# Designing an antibody Fv against plant replication protein A 14 kDa subunit

Target sequence: MDTSNPAPFVNAELLKRYPGRRVRCVLKVVRAEGNSSLSGLTSDGLHISVKQVPSVASLSQFVEVIGVVDSDRSLRAEICTNFGDTFGMLMLQSQRLR

Starting Fv, numbered sequentially along each chain: VH: QVQLQESGPGLVKPSETLSLTCTVSGFSLSKYAIHWVRQAPGKGLEWLGVIDYLAFSLYNTPFTSRLTISVDTSKNQFSLKLSSVTAADTAVYYCARFYNGYFDHWGQGTLVTVSS VL: EIVLTQSPDFQSVTPKEKVTITCRASQSDVYSLHWYQQKPDQSPKLLIKHASTLESGIPSRFSGSGSGTDFTLTINSLEAEDAATYYCQQWDFVTITFGQGTKLEIK

Folding the sequences together gives this model.
């Protein structure tokens, strides 16, 4: 893993600009799709699919996903970090991409 | 030029299904979600739900059992079906383009009256 | 569900006066708040996005402020064409809710 170049912060619209690349994304978890996949919304109001999540049941409403872009609207997760329910909203408000 | 246009029957009988279409043009469907919002005569705005071009959808809780929103990207069309309607469903129905938390473009709206 | 309560419900105002409309959220987990103007038989029109950013083409006499649970729309020096109903709208990453509306009349 190359830690000298931090993964760019993206929303759902920007995923298509980073095919096969590692990105960082904060999202609200909306729907579980089994124990290893989820659907989430980013700050632009668009949906992404996150795959290979170690345990969807252990995630808070807001999570940061560091992962590899799999398609225009999907990521394969490498690291998921819980931001809780309130703190995650405050983080998104302070880090608006637009 | 961004355009959204609602269409459908103006009159629906109680217990039947209300069906509407929103035809859009002038923007990429991959960049914006489309929402449905309604307004009963003399009342405020009520959010119904959202869909994107990949058919990911969310519905407002009171409508989850009756509402279906769908998309046909080959026709630039979004559709709404509301089953088992009553007089309380009489409203102007809008489709609106969603961007970063707000609605920047609205259709002109279409009035649907539920009457026996 | 986040409830937005606007104040006042109705106000009759004289041209050139300053008008203040408030919107209070029942919870502080609003991500974004926006303001719309709606004239009779018309679709809503976006005025203010993200509490304080004026939409392109909207006159500068309109402004917005606030954060958390308390938000304000201000019309500085009201004009006759500003007679309309005004709505606040929030998004919390899942749902949309609108305030009940504030109707302004000229007189």

All structures and outcomes described here are computed predictions, not laboratory measurements.

## Heavy-chain L54F and F56R

What do heavy-chain L54F and F56R do in CDR-H2? Computed binding goes down sharply from the starting design. L54 originally rests against target R73, and F56 against target V30, R31, S39 and H47. The candidate cannot be placed reliably. Arginine may be repelled by target R31, but neither edit is tested alone.

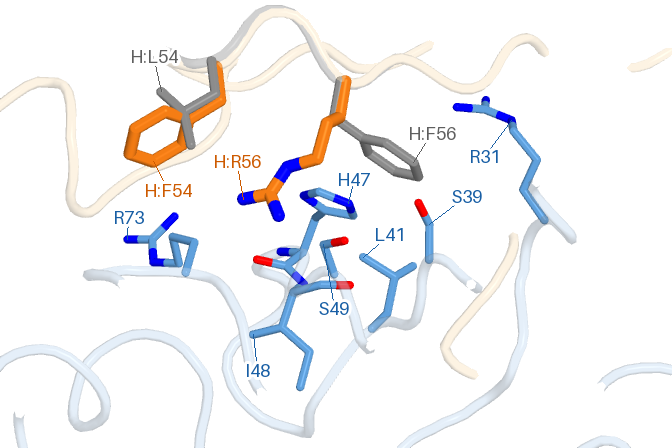
Heavy-chain L54F and F56R overlaid on the earlier pose near target R31, H47 and R73, with old side chains gray, new ones orange and target residues blue. In every panel, a dashed line is a polar contact in that particular model; some don't hold up in repeat predictions, and the text doesn't count them.

## Heavy-chain L54S

How does heavy-chain L54S fare? It is predicted to bind better and becomes the incumbent. Serine gives up leucine's contact with target R73 and only grazes H47. However, heavy-chain D52 gains a hydrogen bond to the target H47 backbone, while heavy-chain Y53 hydrogen-bonds to target D72 and meets R73. The smaller side chain may let its neighbors settle closer.

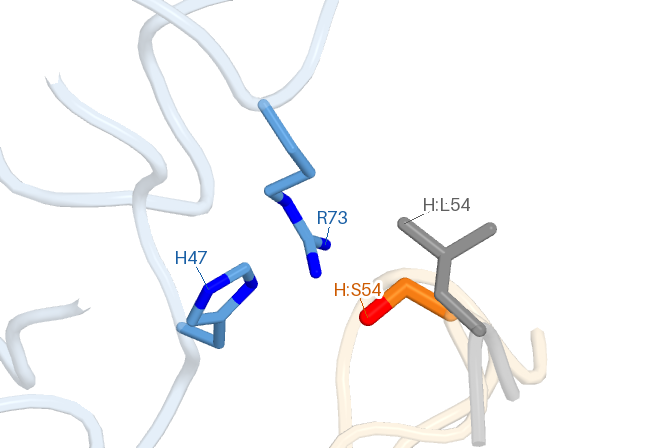
Heavy-chain L54S beside target H47 and R73.

## Heavy-chain N100L and light-chain W91N

What follows from heavy-chain N100L in CDR-H3 with light-chain W91N in CDR-L3? The candidate is predicted to bind far worse, and its placement is uncertain. In the incumbent, N100 only brushes target S43 and D44, whereas W91 lies against target S43 and G45. Losing that broad ring is a plausible cause, though either edit could contribute.

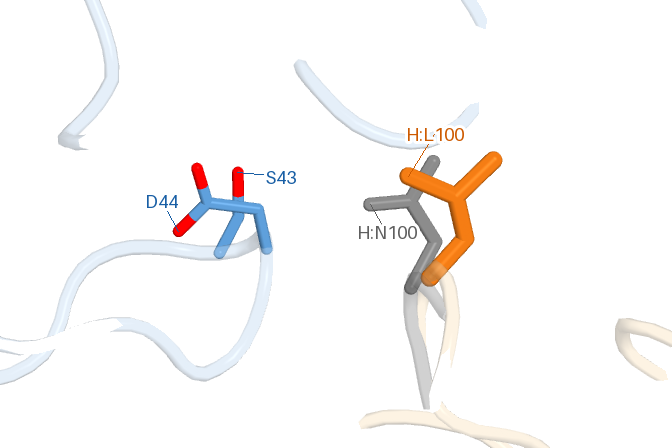
Heavy-chain N100L overlaid on the earlier pose near target S43 and D44.

## Heavy-chain F56L

What does heavy-chain F56L do alone? Computed binding goes down steeply. Phenylalanine spans target V30, R31, S39, L41 and H47, and with leucine no dependable pose emerges. Hydrophobicity alone seems insufficient: this patch probably needs the ring's size and flat face.

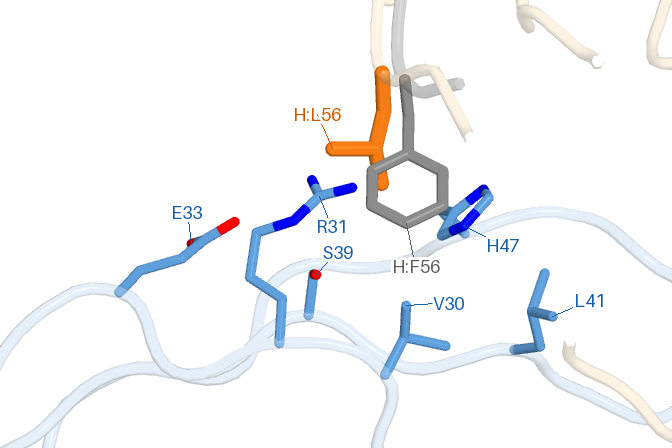
Heavy-chain F56L among target V30, R31, S39, L41 and H47.

## Heavy-chain S54E and F56E

How does the target receive heavy-chain S54E and F56E? This candidate is predicted to bind far worse and has no trustworthy pose. S54 has only a faint contact with target H47 to lose, but F56 covers a patch including target V30 and L41. Burying a charge against those nonpolar residues is probably costly.

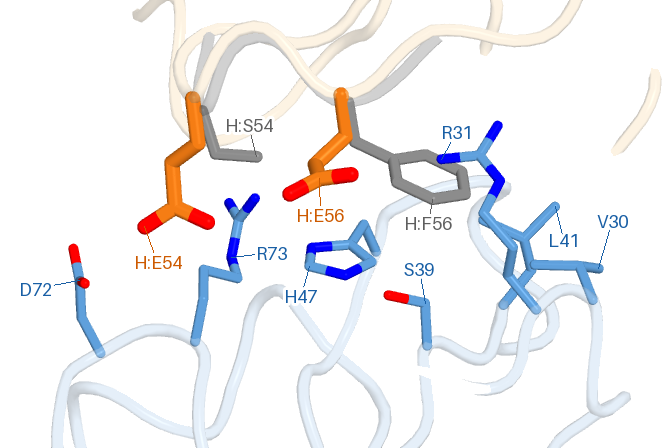
Heavy-chain S54E and F56E overlaid on the earlier pose near target V30, L41, H47 and R73.

## Heavy-chain L58E

What happens with heavy-chain L58E in CDR-H2? Computed binding goes down a long way, leaving the pose unresolved. L58 merely skims target R31 and L41, so its contacts do not explain so large a loss. Glutamate may be poorly tolerated beside the patch that heavy-chain F56 covers.

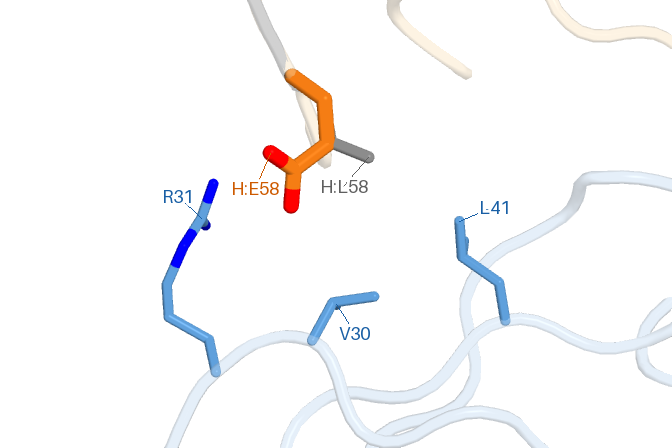
Heavy-chain L58E overlaid on the earlier pose near target V30, R31 and L41.

## Heavy-chain S30A and S57G

What comes of heavy-chain S30A in CDR-H1 and S57G in CDR-H2? The pair is predicted to bind worse. S30 hydrogen-bonds to target K16, while alanine, lacking a hydroxyl, just brushes target E13 and L46. The backbone hydrogen bond from heavy-chain position 57 to target R31 also disappears, perhaps because glycine loosens the loop. Either loss could matter.

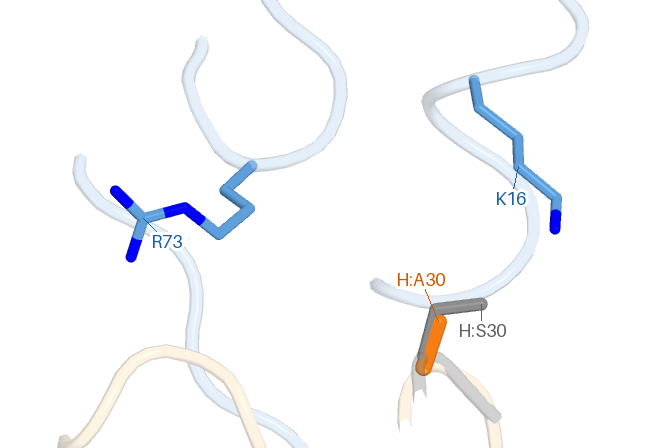
Heavy-chain S30A with target K16 and R73.

## Heavy-chain Y32R and light-chain S28Y

Where do heavy-chain Y32R in CDR-H1 and light-chain S28Y in CDR-L1 lead? Computed binding goes down. The arginine trades a faint contact with target L46 for a salt bridge to E13, while the new tyrosine loses serine's slight touch on target Q93.

Heavy-chain Y99 and N100 gain hydrogen bonds to target E13 and D44, respectively. But heavy-chain D52 loses its bond to the target H47 backbone, and heavy-chain F56 leaves target L41. These CDR-H2 losses may outweigh the gains.

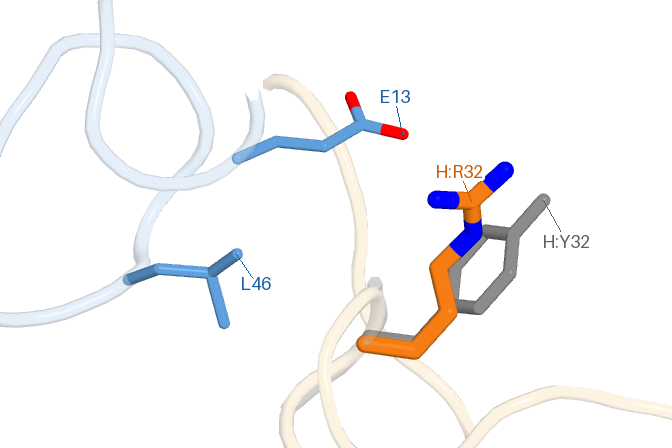
Heavy-chain Y32R beside target E13 and L46.

## Light-chain V30G and V94T

What is the effect of light-chain V30G in CDR-L1 with V94T in CDR-L3? Computed binding goes up, making this candidate the incumbent. Threonine, similar in shape to valine, keeps the contact with target K28 and adds a hydrogen bond to it. Light-chain D92 gains a salt bridge to that lysine, and heavy-chain D52 and L58 reach target L46 and V30, respectively.

Glycine gives up a backbone hydrogen bond to target Q93, and light-chain Y31 leaves target L92. The polar gains may compensate, though neither edit can take sole credit.

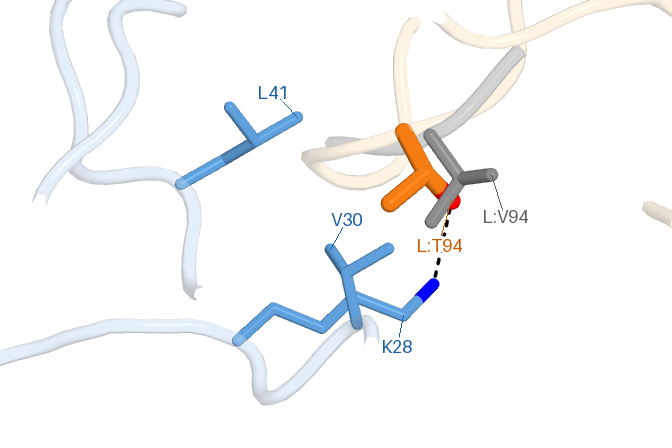
Light-chain V94T near target K28, V30 and L41.

## Heavy-chain K31P

How does heavy-chain K31P play out in CDR-H1? It is predicted to bind worse. Both lysine and proline contact target E13, but proline removes a complementary charge and constrains the backbone. Heavy-chain D52 loses target L46 and light-chain H50 loses target R96, although light-chain F93 gains target L27. The cost may therefore be partly indirect.

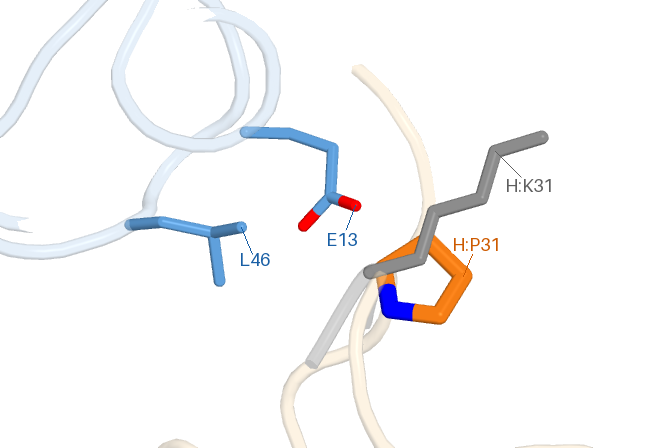
Heavy-chain K31P near target E13 and L46.

## Heavy-chain F56L on the current incumbent

What does heavy-chain F56L do now that the light chain has changed? Again the candidate is predicted to bind far worse. The ring's fit against target V30, R31, S39, L41 and H47 gives way to an uncertain pose, strengthening the inference that aromatic shape matters here.

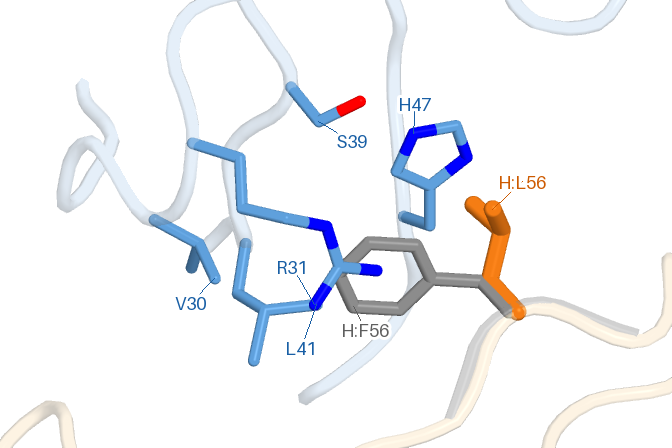
Heavy-chain F56L overlaid on the earlier pose among target V30, R31, L41 and H47.

## Light-chain S32D and D92N

What happens with light-chain S32D in CDR-L1 and D92N in CDR-L3? Computed binding goes down. S32 has no stable partner, and its replacement only grazes target L92. Neutral asparagine keeps the backbone hydrogen bond to target K28 but loses the salt bridge, a likely contributor to the decline. Light-chain F93 gains contact with target F87 nonetheless.

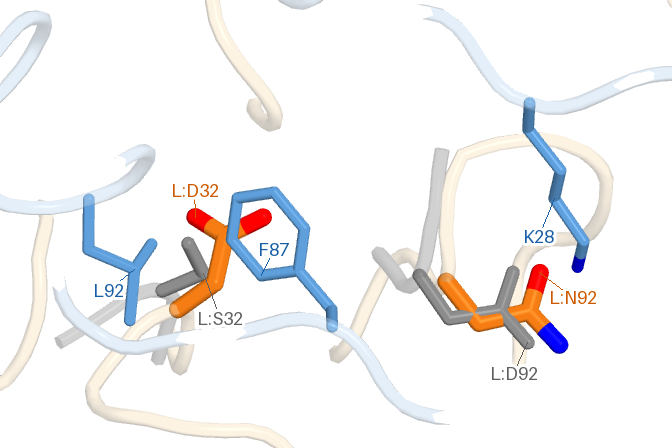
Light-chain S32D and D92N with target K28, F87 and L92.

## Light-chain D29L and F93L

How do light-chain D29L in CDR-L1 and F93L in CDR-L3 fare? Together they are predicted to bind far worse. Previously unengaged, light-chain position 29 gains a backbone hydrogen bond to target Q93. Leucine at 93 keeps target K28 and L92 but exchanges F62 for M89, and light-chain H50 loses target R96. These modest changes do not fully explain the drop, though leucine may fill the ring's space poorly.

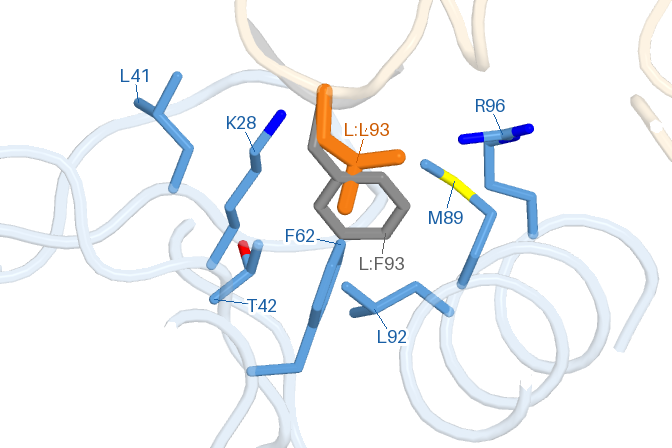
Light-chain F93L among target K28, F62, M89 and L92.

## Heavy-chain D52E and light-chain D29V

What do heavy-chain D52E in CDR-H2 and light-chain D29V bring? The candidate is predicted to bind better and takes over as incumbent. Glutamate preserves aspartate's interactions with target L46, the H47 backbone and R73, including the salt bridge. It adds packing and another hydrogen bond to target H47, plausibly through its longer reach.

Valine replaces an unengaged charge and settles against target F87. Light-chain framework residue I2 joins it, and light-chain Q27 hydrogen-bonds to the target backbone at F87 and G88. Some packing with target S39, R73 and R96 is lost. Either edit, or both, could drive the gain.

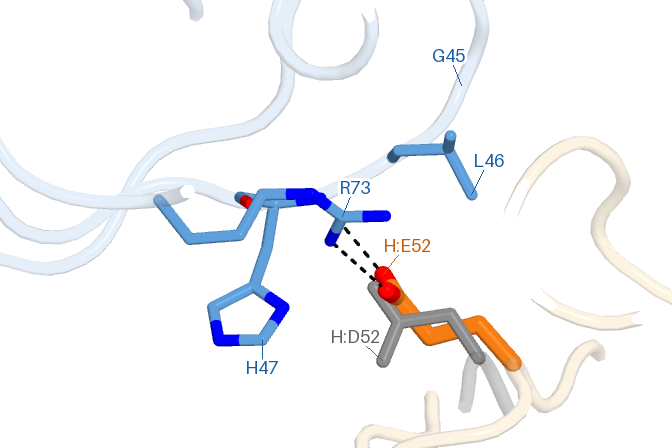
Heavy-chain D52E beside target L46, H47 and R73.

## Heavy-chain S54Y and light-chain F93L

What results from heavy-chain S54Y with light-chain F93L? Computed binding goes down sharply. The incumbent's F93 nestles among target V26, L27, K28, T42, S43, F62, F87 and L90, while its S54 brushes target H47. The candidate shifts position, neither new residue holds a lasting contact, and light-chain Q27 and S32 lose their hold around target F87. An underfilled pocket or added CDR-H2 bulk could be responsible.

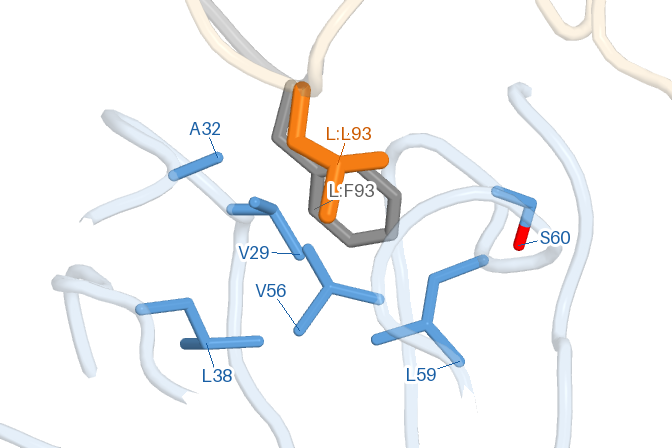
Light-chain F93L, with the old binder overlaid on the new pose, near target V29, L38, V56 and L59.

## Light-chain F93T and T94D

What about light-chain F93T with T94D? The candidate is predicted to bind far worse, with no reliable placement. F93 fills a largely hydrophobic pocket, for which threonine is probably too small and polar. T94 hydrogen-bonds to target K28 and touches L41. Aspartate might suit the lysine but not the leucine, and its separate effect is unknown.

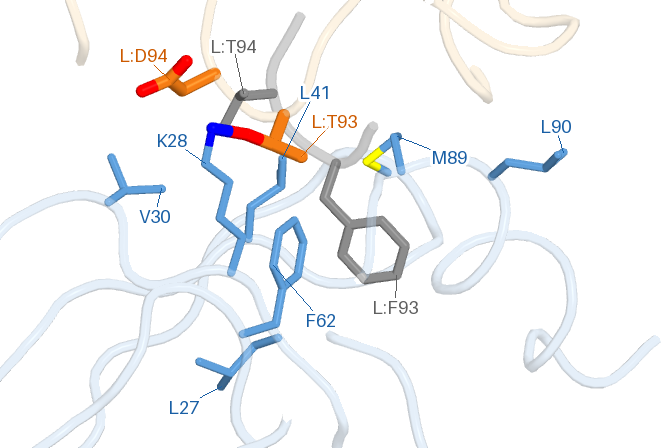
Light-chain F93T and T94D among target K28, L41, F62 and L90.

## The resulting design

The best design carries heavy-chain D52E and L54S with light-chain D29V, V30G and V94T. It is predicted to bind far better than the start, with a confidently modelled interface.

Final sequence: VH: QVQLQESGPGLVKPSETLSLTCTVSGFSLSKYAIHWVRQAPGKGLEWLGVIEYSAFSLYNTPFTSRLTISVDTSKNQFSLKLSSVTAADTAVYYCARFYNGYFDHWGQGTLVTVSS VL: EIVLTQSPDFQSVTPKEKVTITCRASQSVGYSLHWYQQKPDQSPKLLIKHASTLESGIPSRFSGSGSGTDFTLTINSLEAEDAATYYCQQWDFTTITFGQGTKLEIK

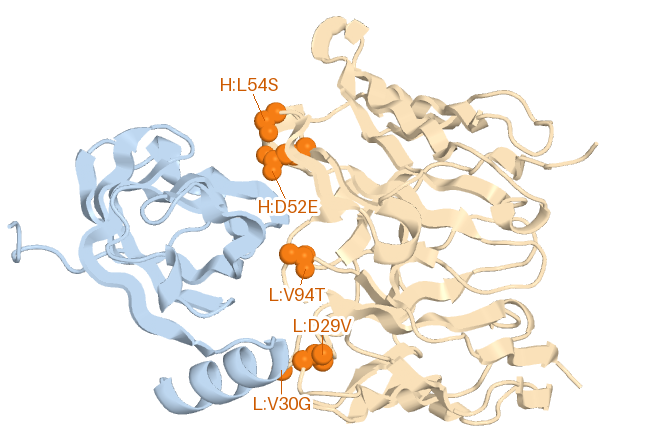
The final complex, with the target pale blue, the binder pale orange and side chains that differ from the start as orange spheres.

## What this target wants from a binder

The predictions favor aromatic anchors: heavy-chain F56 over target V30, R31, L41 and H47, light-chain F93 in the pocket around target F62 and F87, and light-chain W91 against target S43 and G45. The evidence is firmest for F56, the only one edited alone.

Around these, they favor glutamate at heavy-chain 52 for target H47 and R73, and aspartate and threonine at light-chain 92 and 94 for target K28. They also support a small residue at heavy-chain 54 and, more tentatively, valine at light-chain 29 beside target F87 and serines at heavy-chain 30 and 57.

They argue against shrinking or charging the anchors, placing glutamate at heavy-chain 58 or proline at heavy-chain 31, and gaining a salt bridge at the expense of established CDR-H2 contacts.